A glutamate near the start of a helix, cradled by a loop of the antibody's heavy chain, was the most distinctive residue of this site. It belonged to the target, a FecR C-terminal domain-containing protein from Pseudomonadota, and the binder was an antibody Fv. The structures and binding outcomes described here are all predictions, with no experimental measurement behind them.

Target sequence: MLAFDGETLNEAIAQVSQQTGWRFELADPALGDMRVGGYVHADPEAFIELMSLSLDLEARREGDRRVILSRRS

Starting design: VH: EVQLLESGGGLVQPGGSLRLSCAASGFTISDYSMMWVRQAPGKGLEWVSGIYRVTGSTVYADSVKGRFTISRDNSKNTLYLQMNSLRAEDTAVYYCAYYYFRRSTNELIAIWGQGTMVTVSS VL: DIQMTQSPSTLSASVGDRVTITCRASQSIHRLVAWYQQKPGKAPKLLIYKASNLASGVPSRFSGSGSGTEFTLTISSLQPDDFATYYCQQLLFIGTFGQGTKVEIK

Modelled complex:
Amino acid sequence: MLAFDGETLNEAIAQVSQQTGWRFELADPALGDMRVGGYVHADPEAFIELMSLSLDLEARREGDRRVILSRRS
Amino acid sequence: EVQLLESGGGLVQPGGSLRLSCAASGFTISDYSMMWVRQAPGKGLEWVSGIYRVTGSTVYADSVKGRFTISRDNSKNTLYLQMNSLRAEDTAVYYCAYYYFRRSTNELIAIWGQGTMVTVSS
Amino acid sequence: DIQMTQSPSTLSASVGDRVTITCRASQSIHRLVAWYQQKPGKAPKLLIYKASNLASGVPSRFSGSGSGTEFTLTISSLQPDDFATYYCQQLLFIGTFGQGTKVEIK
């Protein structure tokens, strides 16, 4: 389980990437300063879901084990 | 119009097998993570199994792990639940479900099928 | 896993009453809670998502609040159509449900 309570998105991505071996990149680097809250399993799908629900982001898989996060539009 | 229609329920003896189907229309099933949720008569809702869209990983509740298998056939736009070694406690209405954000309004939409009844009885 | 505990299990009320149902999570889930209404023989219907957002087509007499570990669903003036069972859920793909609250006619 991973617990976030105000970490930046950049910090959260680093943790999730280290634990899962998936890369998460931001379409807009300014997103990296957003604050993350939640309690999820340490897996890429759980993290993608947390990003969608809590930060209104969407995920696009791009290549092997690589995800691009962008604002939901 | 988005719809989910479960089928394949019925009466089965303990130790038997059954395969549930969830036919999707109005969307492409592989674009979304999908789940099965069940409800025993007079009881609450229980999450059973799910399949993720990005990794394709499958996950199971402990109560069904090793006995149930979730899968999907993208050519038929259909989600399945293969249920083996059935027990009386598996008696329930089984729903397939998913959620998504509607782009025009950014509202969360939850889609549930109507459910299919599985009765496990001697 | 997150445990979701609802109270009360059963609630008797009259039309026009203000009804409050509580849900507690075993760990902080921030605002990631959903509330569902279910009537006999029907699939659950989403009422509230992310603690306080009203789902499409849901009457404004329904409202939700809370953050962290404690959440409430409120019906400001109970209507005949509102006699049903209500569930909270951790709003995640692998989300546990509360055990349900049945709202009955007094």

The prefixes H: and L: mark the binder's heavy and light chains, each numbered sequentially, and target residues have no prefix. The glutamate, Glu45, faced CDR-H2, while Glu49 and Leu53, farther along the helix, met both chains. Each mutant was compared with the baseline, the best design up to that point.

## H:S33N

H:Ser33, in CDR-H1, only grazed Glu45. With the H:S33N edit, predicted binding was greatly diminished. No reliable arrangement of the complex emerged, so the new contacts were unknown. Serine may have occupied a space too tight for asparagine's larger amide.

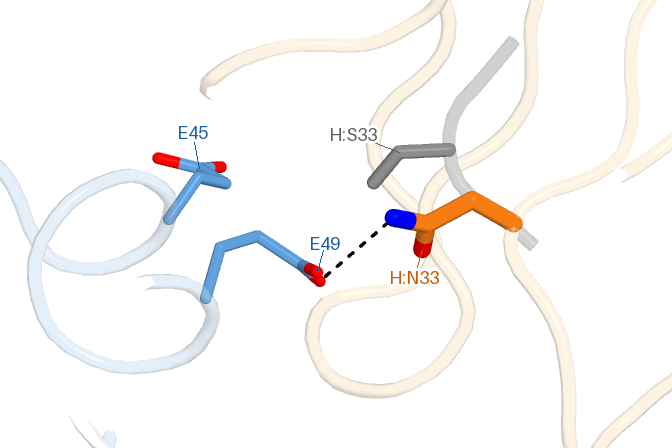
The H:S33N edit near Glu45 and Glu49, with the old side chain in gray, the new one in orange and target residues in blue. Each close-up shows one of several predicted models, with close polar atoms joined by dashes; some don't hold up in repeat predictions, and the text doesn't count them.

## H:F101G

H:Phe101, in CDR-H3, rested against Leu53 and Arg72. The H:F101G mutant was expected to bind far less avidly than the baseline. It too could not be placed on the target with confidence. Glycine removes the side chain and frees the backbone, so it may have both left a gap and loosened the loop.

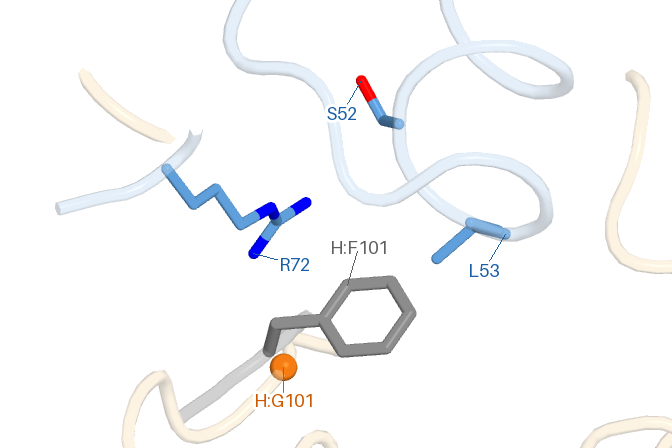
The H:F101G edit with Ser52, Leu53 and Arg72.

## L:G95K

L:Gly95, in CDR-L3, had no persistent contact with the target. Swapping in L:G95K made the Fv a stronger predicted binder, and this mutant became the baseline.

The lysine formed a salt bridge with Glu49. L:Phe93 gained packing against Asp43 and Glu45, and H:Thr55 a further hydrogen bond to Glu45, although H:Val54 left Trp22 and H:Tyr99 stopped packing on Glu49. The likely benefit was a positive charge on a side chain long enough to reach the acidic helix.

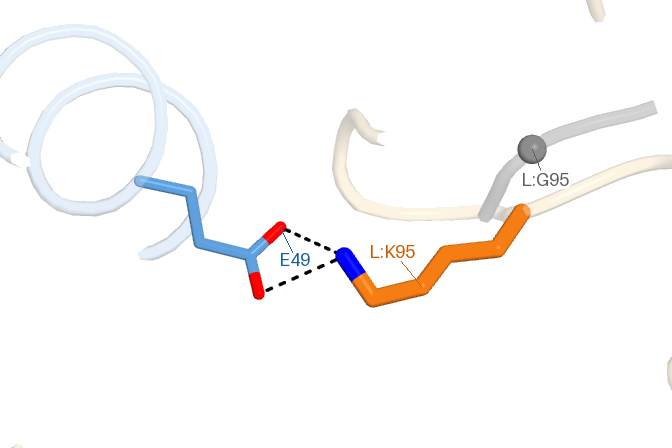
The L:G95K edit with Glu49.

## L:F93L

L:Phe93, in CDR-L3, lay across Asp43, Glu45 and Ala46, and its backbone hydrogen-bonded to Glu49. In mutant L:F93L, modelled binding was reduced. Leucine retained only the contact with Ala46. Although still hydrophobic, it probably lacked the broad face needed to cover this surface and hold the backbone near Glu49.

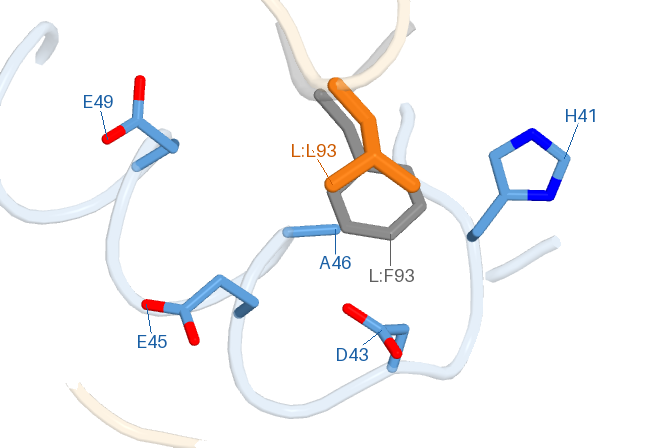
The L:F93L edit with His41, Asp43, Glu45, Ala46 and Glu49.

## L:F93I

The L:F93I edit replaced the same ring, which spanned Asp43, Glu45 and Ala46, with isoleucine. This mutant was predicted to bind much less avidly than the baseline.

Isoleucine touched Glu45 and Ala46, but the backbone bond to Glu49 disappeared, as did the bond from L:Lys50 to the Leu53 backbone. Neither aliphatic residue stood in for the ring, and isoleucine's branch close to the backbone may have strained the loop as well.

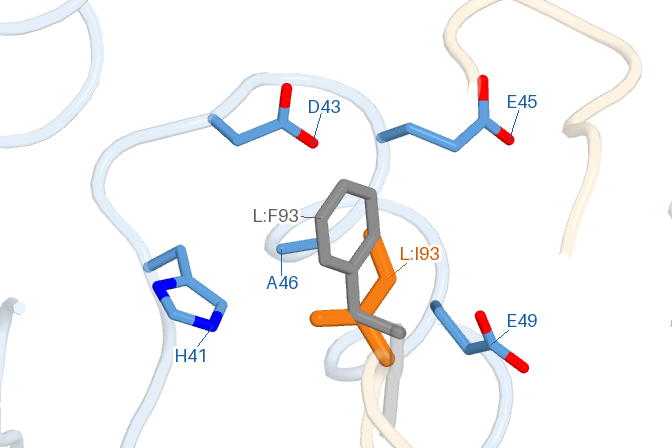
The L:F93I edit with His41, Asp43, Glu45, Ala46 and Glu49.

## H:S57Y

H:Ser57, in CDR-H2, made only glancing contact with Glu45. Introducing H:S57Y left the Fv a far weaker predicted binder. The complex had no dependable model from which to read contacts. A bulky ring here may have crowded the loop's fit around Glu45.

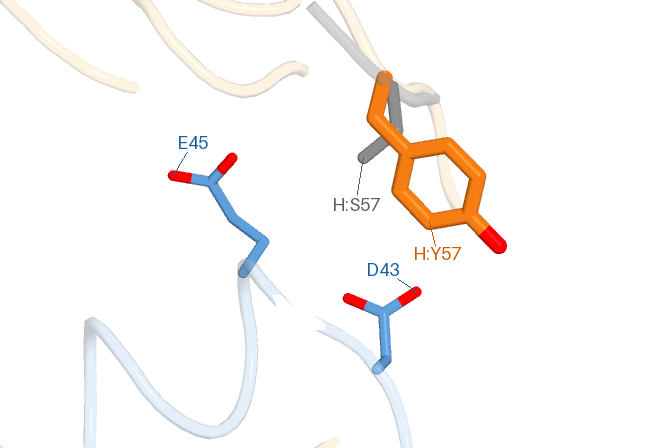
The H:S57Y mutant laid onto the baseline's pose, with Asp43 and Glu45.

## H:F101Q

The H:F101Q edit put glutamine in place of the ring that lay against Leu53 and Arg72. Predicted binding was enhanced, and the edit joined L:G95K in the baseline.

Glutamine kept the packing against Arg72 and hydrogen-bonded to both the side chain and backbone of Ser52. H:Arg103 gained packing and a hydrogen bond at Ser73, and H:Asn106 settled against Asp56, while position 101 and L:Leu91 lost touch with Leu53. Taken with the glycine mutant, this suggested that the position needed a side chain with reach, and that an amide suited the polar end of the helix better than a ring.

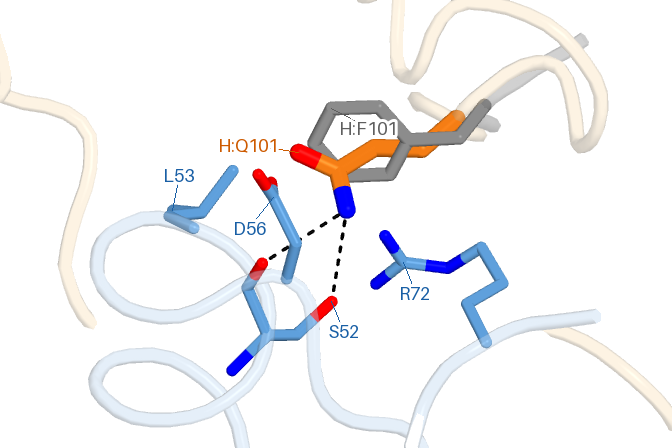
The H:F101Q edit with Ser52, Leu53, Asp56 and Arg72.

## L:S28L

L:Ser28, in CDR-L1, brushed Tyr39. The L:S28L mutant was computed to bind far less avidly than the baseline.

Leucine engaged Tyr39 no more closely. L:His30 gained packing on Gly38, but H:Val54 lost its hold on Glu45, and H:Arg103 its hydrogen bond to Ser73. These distant losses hinted at a shift of the whole Fv, which the local contacts did not explain.

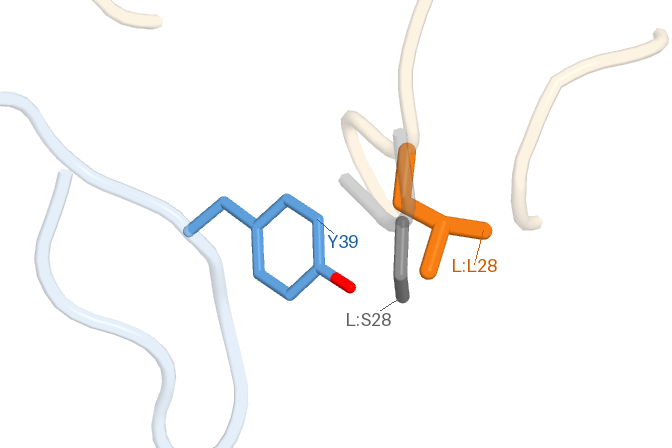
The L:S28L edit with Tyr39.

## H:V54W

H:Val54, in CDR-H2, packed against Glu45 and Ile48 and made backbone hydrogen bonds to Glu45 and Arg61. Swapping in H:V54W gave a much weaker predicted binder.

Tryptophan kept that packing and spread onto Ala59, Arg60 and Arg61, and its neighbours gained contacts around Glu45. However, its backbone bond to Arg61 was lost, along with the bond from H:Arg53 to the Ala59 backbone and that from L:Asp1 to His41. The indole probably displaced the loop, at a cost that wider contact could not repay.

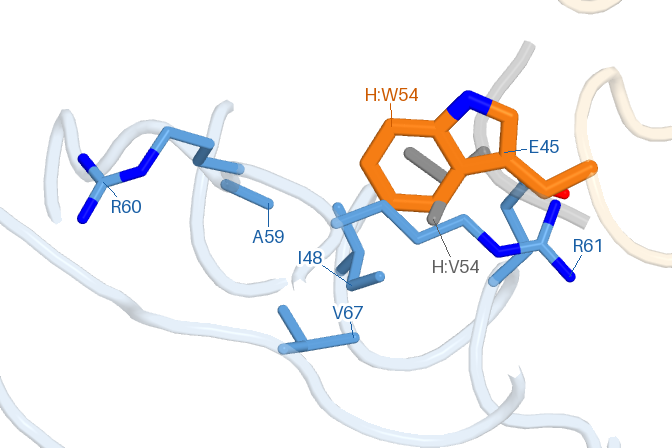
The H:V54W edit with Glu45, Ile48, Ala59, Arg60, Arg61 and Val67.

## H:S33H

The H:S33H edit placed histidine where serine lightly touched Glu45. Modelled binding fell sharply. Histidine found no lasting partner on the target, H:Arg103 lost its bond to Ser73, and L:Leu92 came away from Glu49. As with asparagine, the result suggested little room for anything larger than serine.

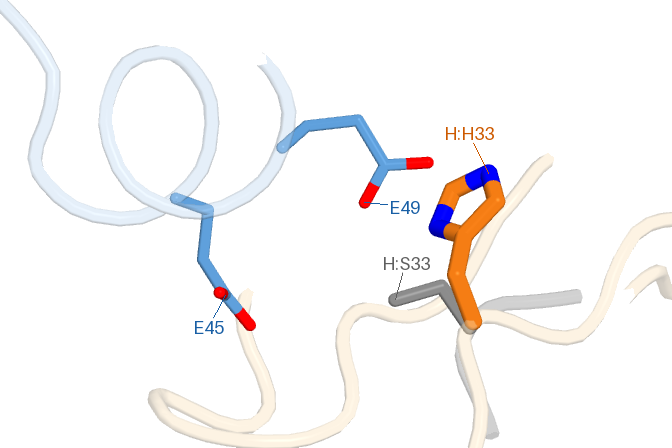
The H:S33H edit with Glu45 and Glu49.

## L:I94N

L:Ile94, in CDR-L3, leaned on His41. The L:I94N mutant was expected to bind far less avidly than the baseline.

Asparagine made no stable contact. L:Asp1 also released His41, and L:Leu92 left Glu49, despite new packing elsewhere on Gly38, Leu50 and Leu53. A nonpolar side chain against the histidine ring probably helped seat this part of the light chain.

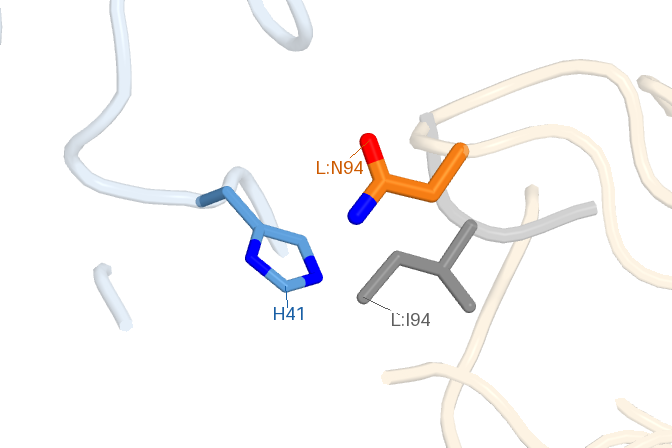
The L:I94N edit with His41.

## H:Y52F

H:Tyr52, in CDR-H2, packed against Glu45. Swapping in H:Y52F left the Fv about as good a predicted binder as the baseline, which stayed unchanged. Phenylalanine maintained the Glu45 contact and also touched Glu49. The ring apparently did the work, and the hydroxyl added little.

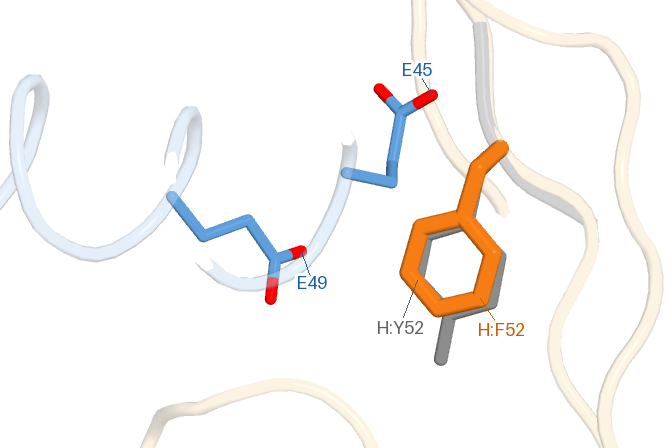
The H:Y52F edit with Glu45 and Glu49.

## L:F93D

In this baseline, L:Phe93 covered His41 as well as Asp43, Glu45 and Ala46, with its backbone still bonded to Glu49. In mutant L:F93D, predicted binding was severely diminished.

Aspartate held none of these contacts, and those of L:Asp1 with His41 and L:Leu92 with Glu49 also vanished. Like the aliphatic replacements it lacked the ring, and its negative charge was probably repelled by Asp43, Glu45 and Glu49.

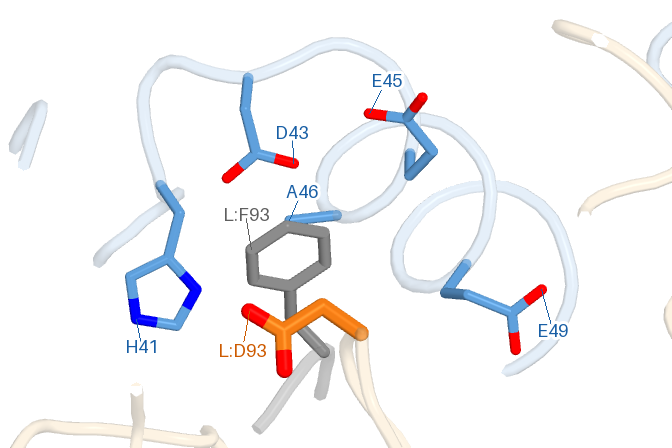
The L:F93D edit with His41, Asp43, Glu45, Ala46 and Glu49.

## L:K95S

L:Lys95 formed the salt bridge with Glu49. The L:K95S mutant was predicted to bind much less avidly than the baseline.

Serine had no sustained target contact. Contacts with His41, Pro44 and Leu50 were lost elsewhere, while others appeared at Phe4, Leu53 and Asp56. Serine, like the original glycine, is short and neutral, which supported the inference that lysine's reach and charge were what mattered.

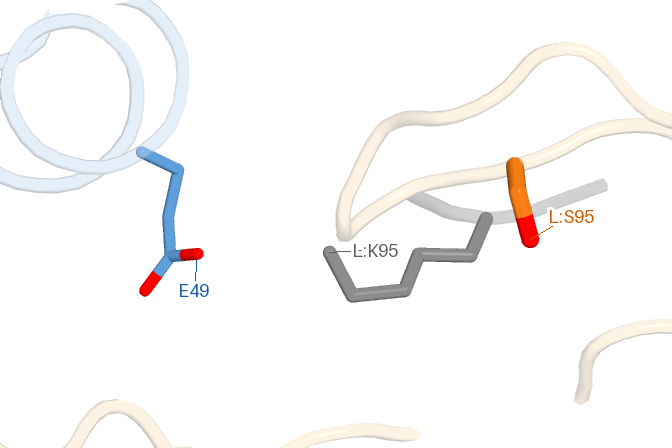
The L:K95S edit with Glu49.

## L:L92T

L:Leu92, in CDR-L3, nestled against Glu49 and Leu50. Introducing L:L92T made the Fv a weaker predicted binder.

Threonine only skimmed Tyr39 and Glu49. H:Gln101 gained a hydrogen bond to Asp56, but the backbone bond from L:Phe93 to Glu49 was lost, as were bonds to His41 and Ser73. The shorter, more polar side chain probably could not fill the space beside Leu50.

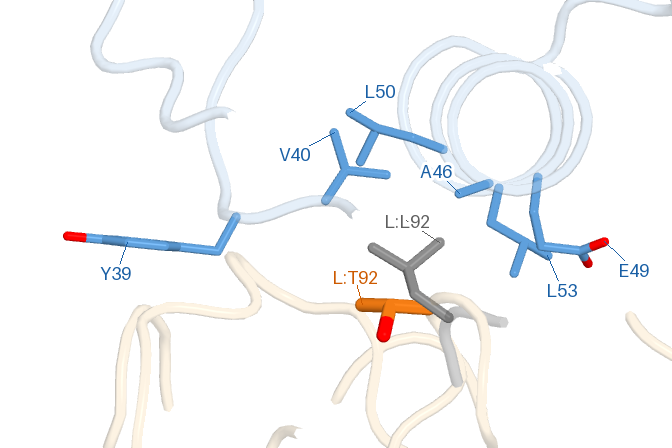
The L:L92T edit with Tyr39, Val40, Ala46, Glu49, Leu50 and Leu53.

## The resulting design

The best design carried L:G95K and H:F101Q. It was predicted to bind far better than the starting design, and its interface was modelled with confidence.

Final design: VH: EVQLLESGGGLVQPGGSLRLSCAASGFTISDYSMMWVRQAPGKGLEWVSGIYRVTGSTVYADSVKGRFTISRDNSKNTLYLQMNSLRAEDTAVYYCAYYYQRRSTNELIAIWGQGTMVTVSS VL: DIQMTQSPSTLSASVGDRVTITCRASQSIHRLVAWYQQKPGKAPKLLIYKASNLASGVPSRFSGSGSGTEFTLTISSLQPDDFATYYCQQLLFIKTFGQGTKVEIK

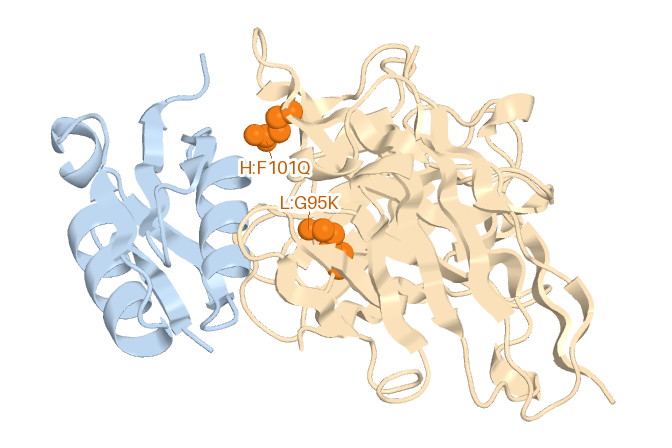
The whole final complex, with the target in pale blue, the binder in pale orange and the side chains that differ from the start as orange spheres.

The predictions favored a binder that met the target's acidic helix with both charge and close packing. In CDR-L3, that meant lysine at L:95 to pair with Glu49, an aromatic ring at L:93 over the surface from His41 to Ala46, and sizeable nonpolar side chains at L:92 and L:94 against Leu50 and His41. In the heavy chain, they favored a long, polar amide at H:101 beside Ser52, compact valine at H:54 with its backbone bonded to Glu45 and Arg61, and either tyrosine or phenylalanine at H:52. The salt bridges from H:Arg103 to Glu58 and from L:Lys50 to Asp56 persisted in the final model, though neither residue was varied.

The predictions disfavored an acid or an aliphatic residue at L:93, short neutral residues at L:95, small polar residues at L:92 and L:94, glycine at H:101 and tryptophan at H:54. They also argued against enlarging the serines at H:33, H:57 and L:28, where a faint contact did not mean there was space worth filling.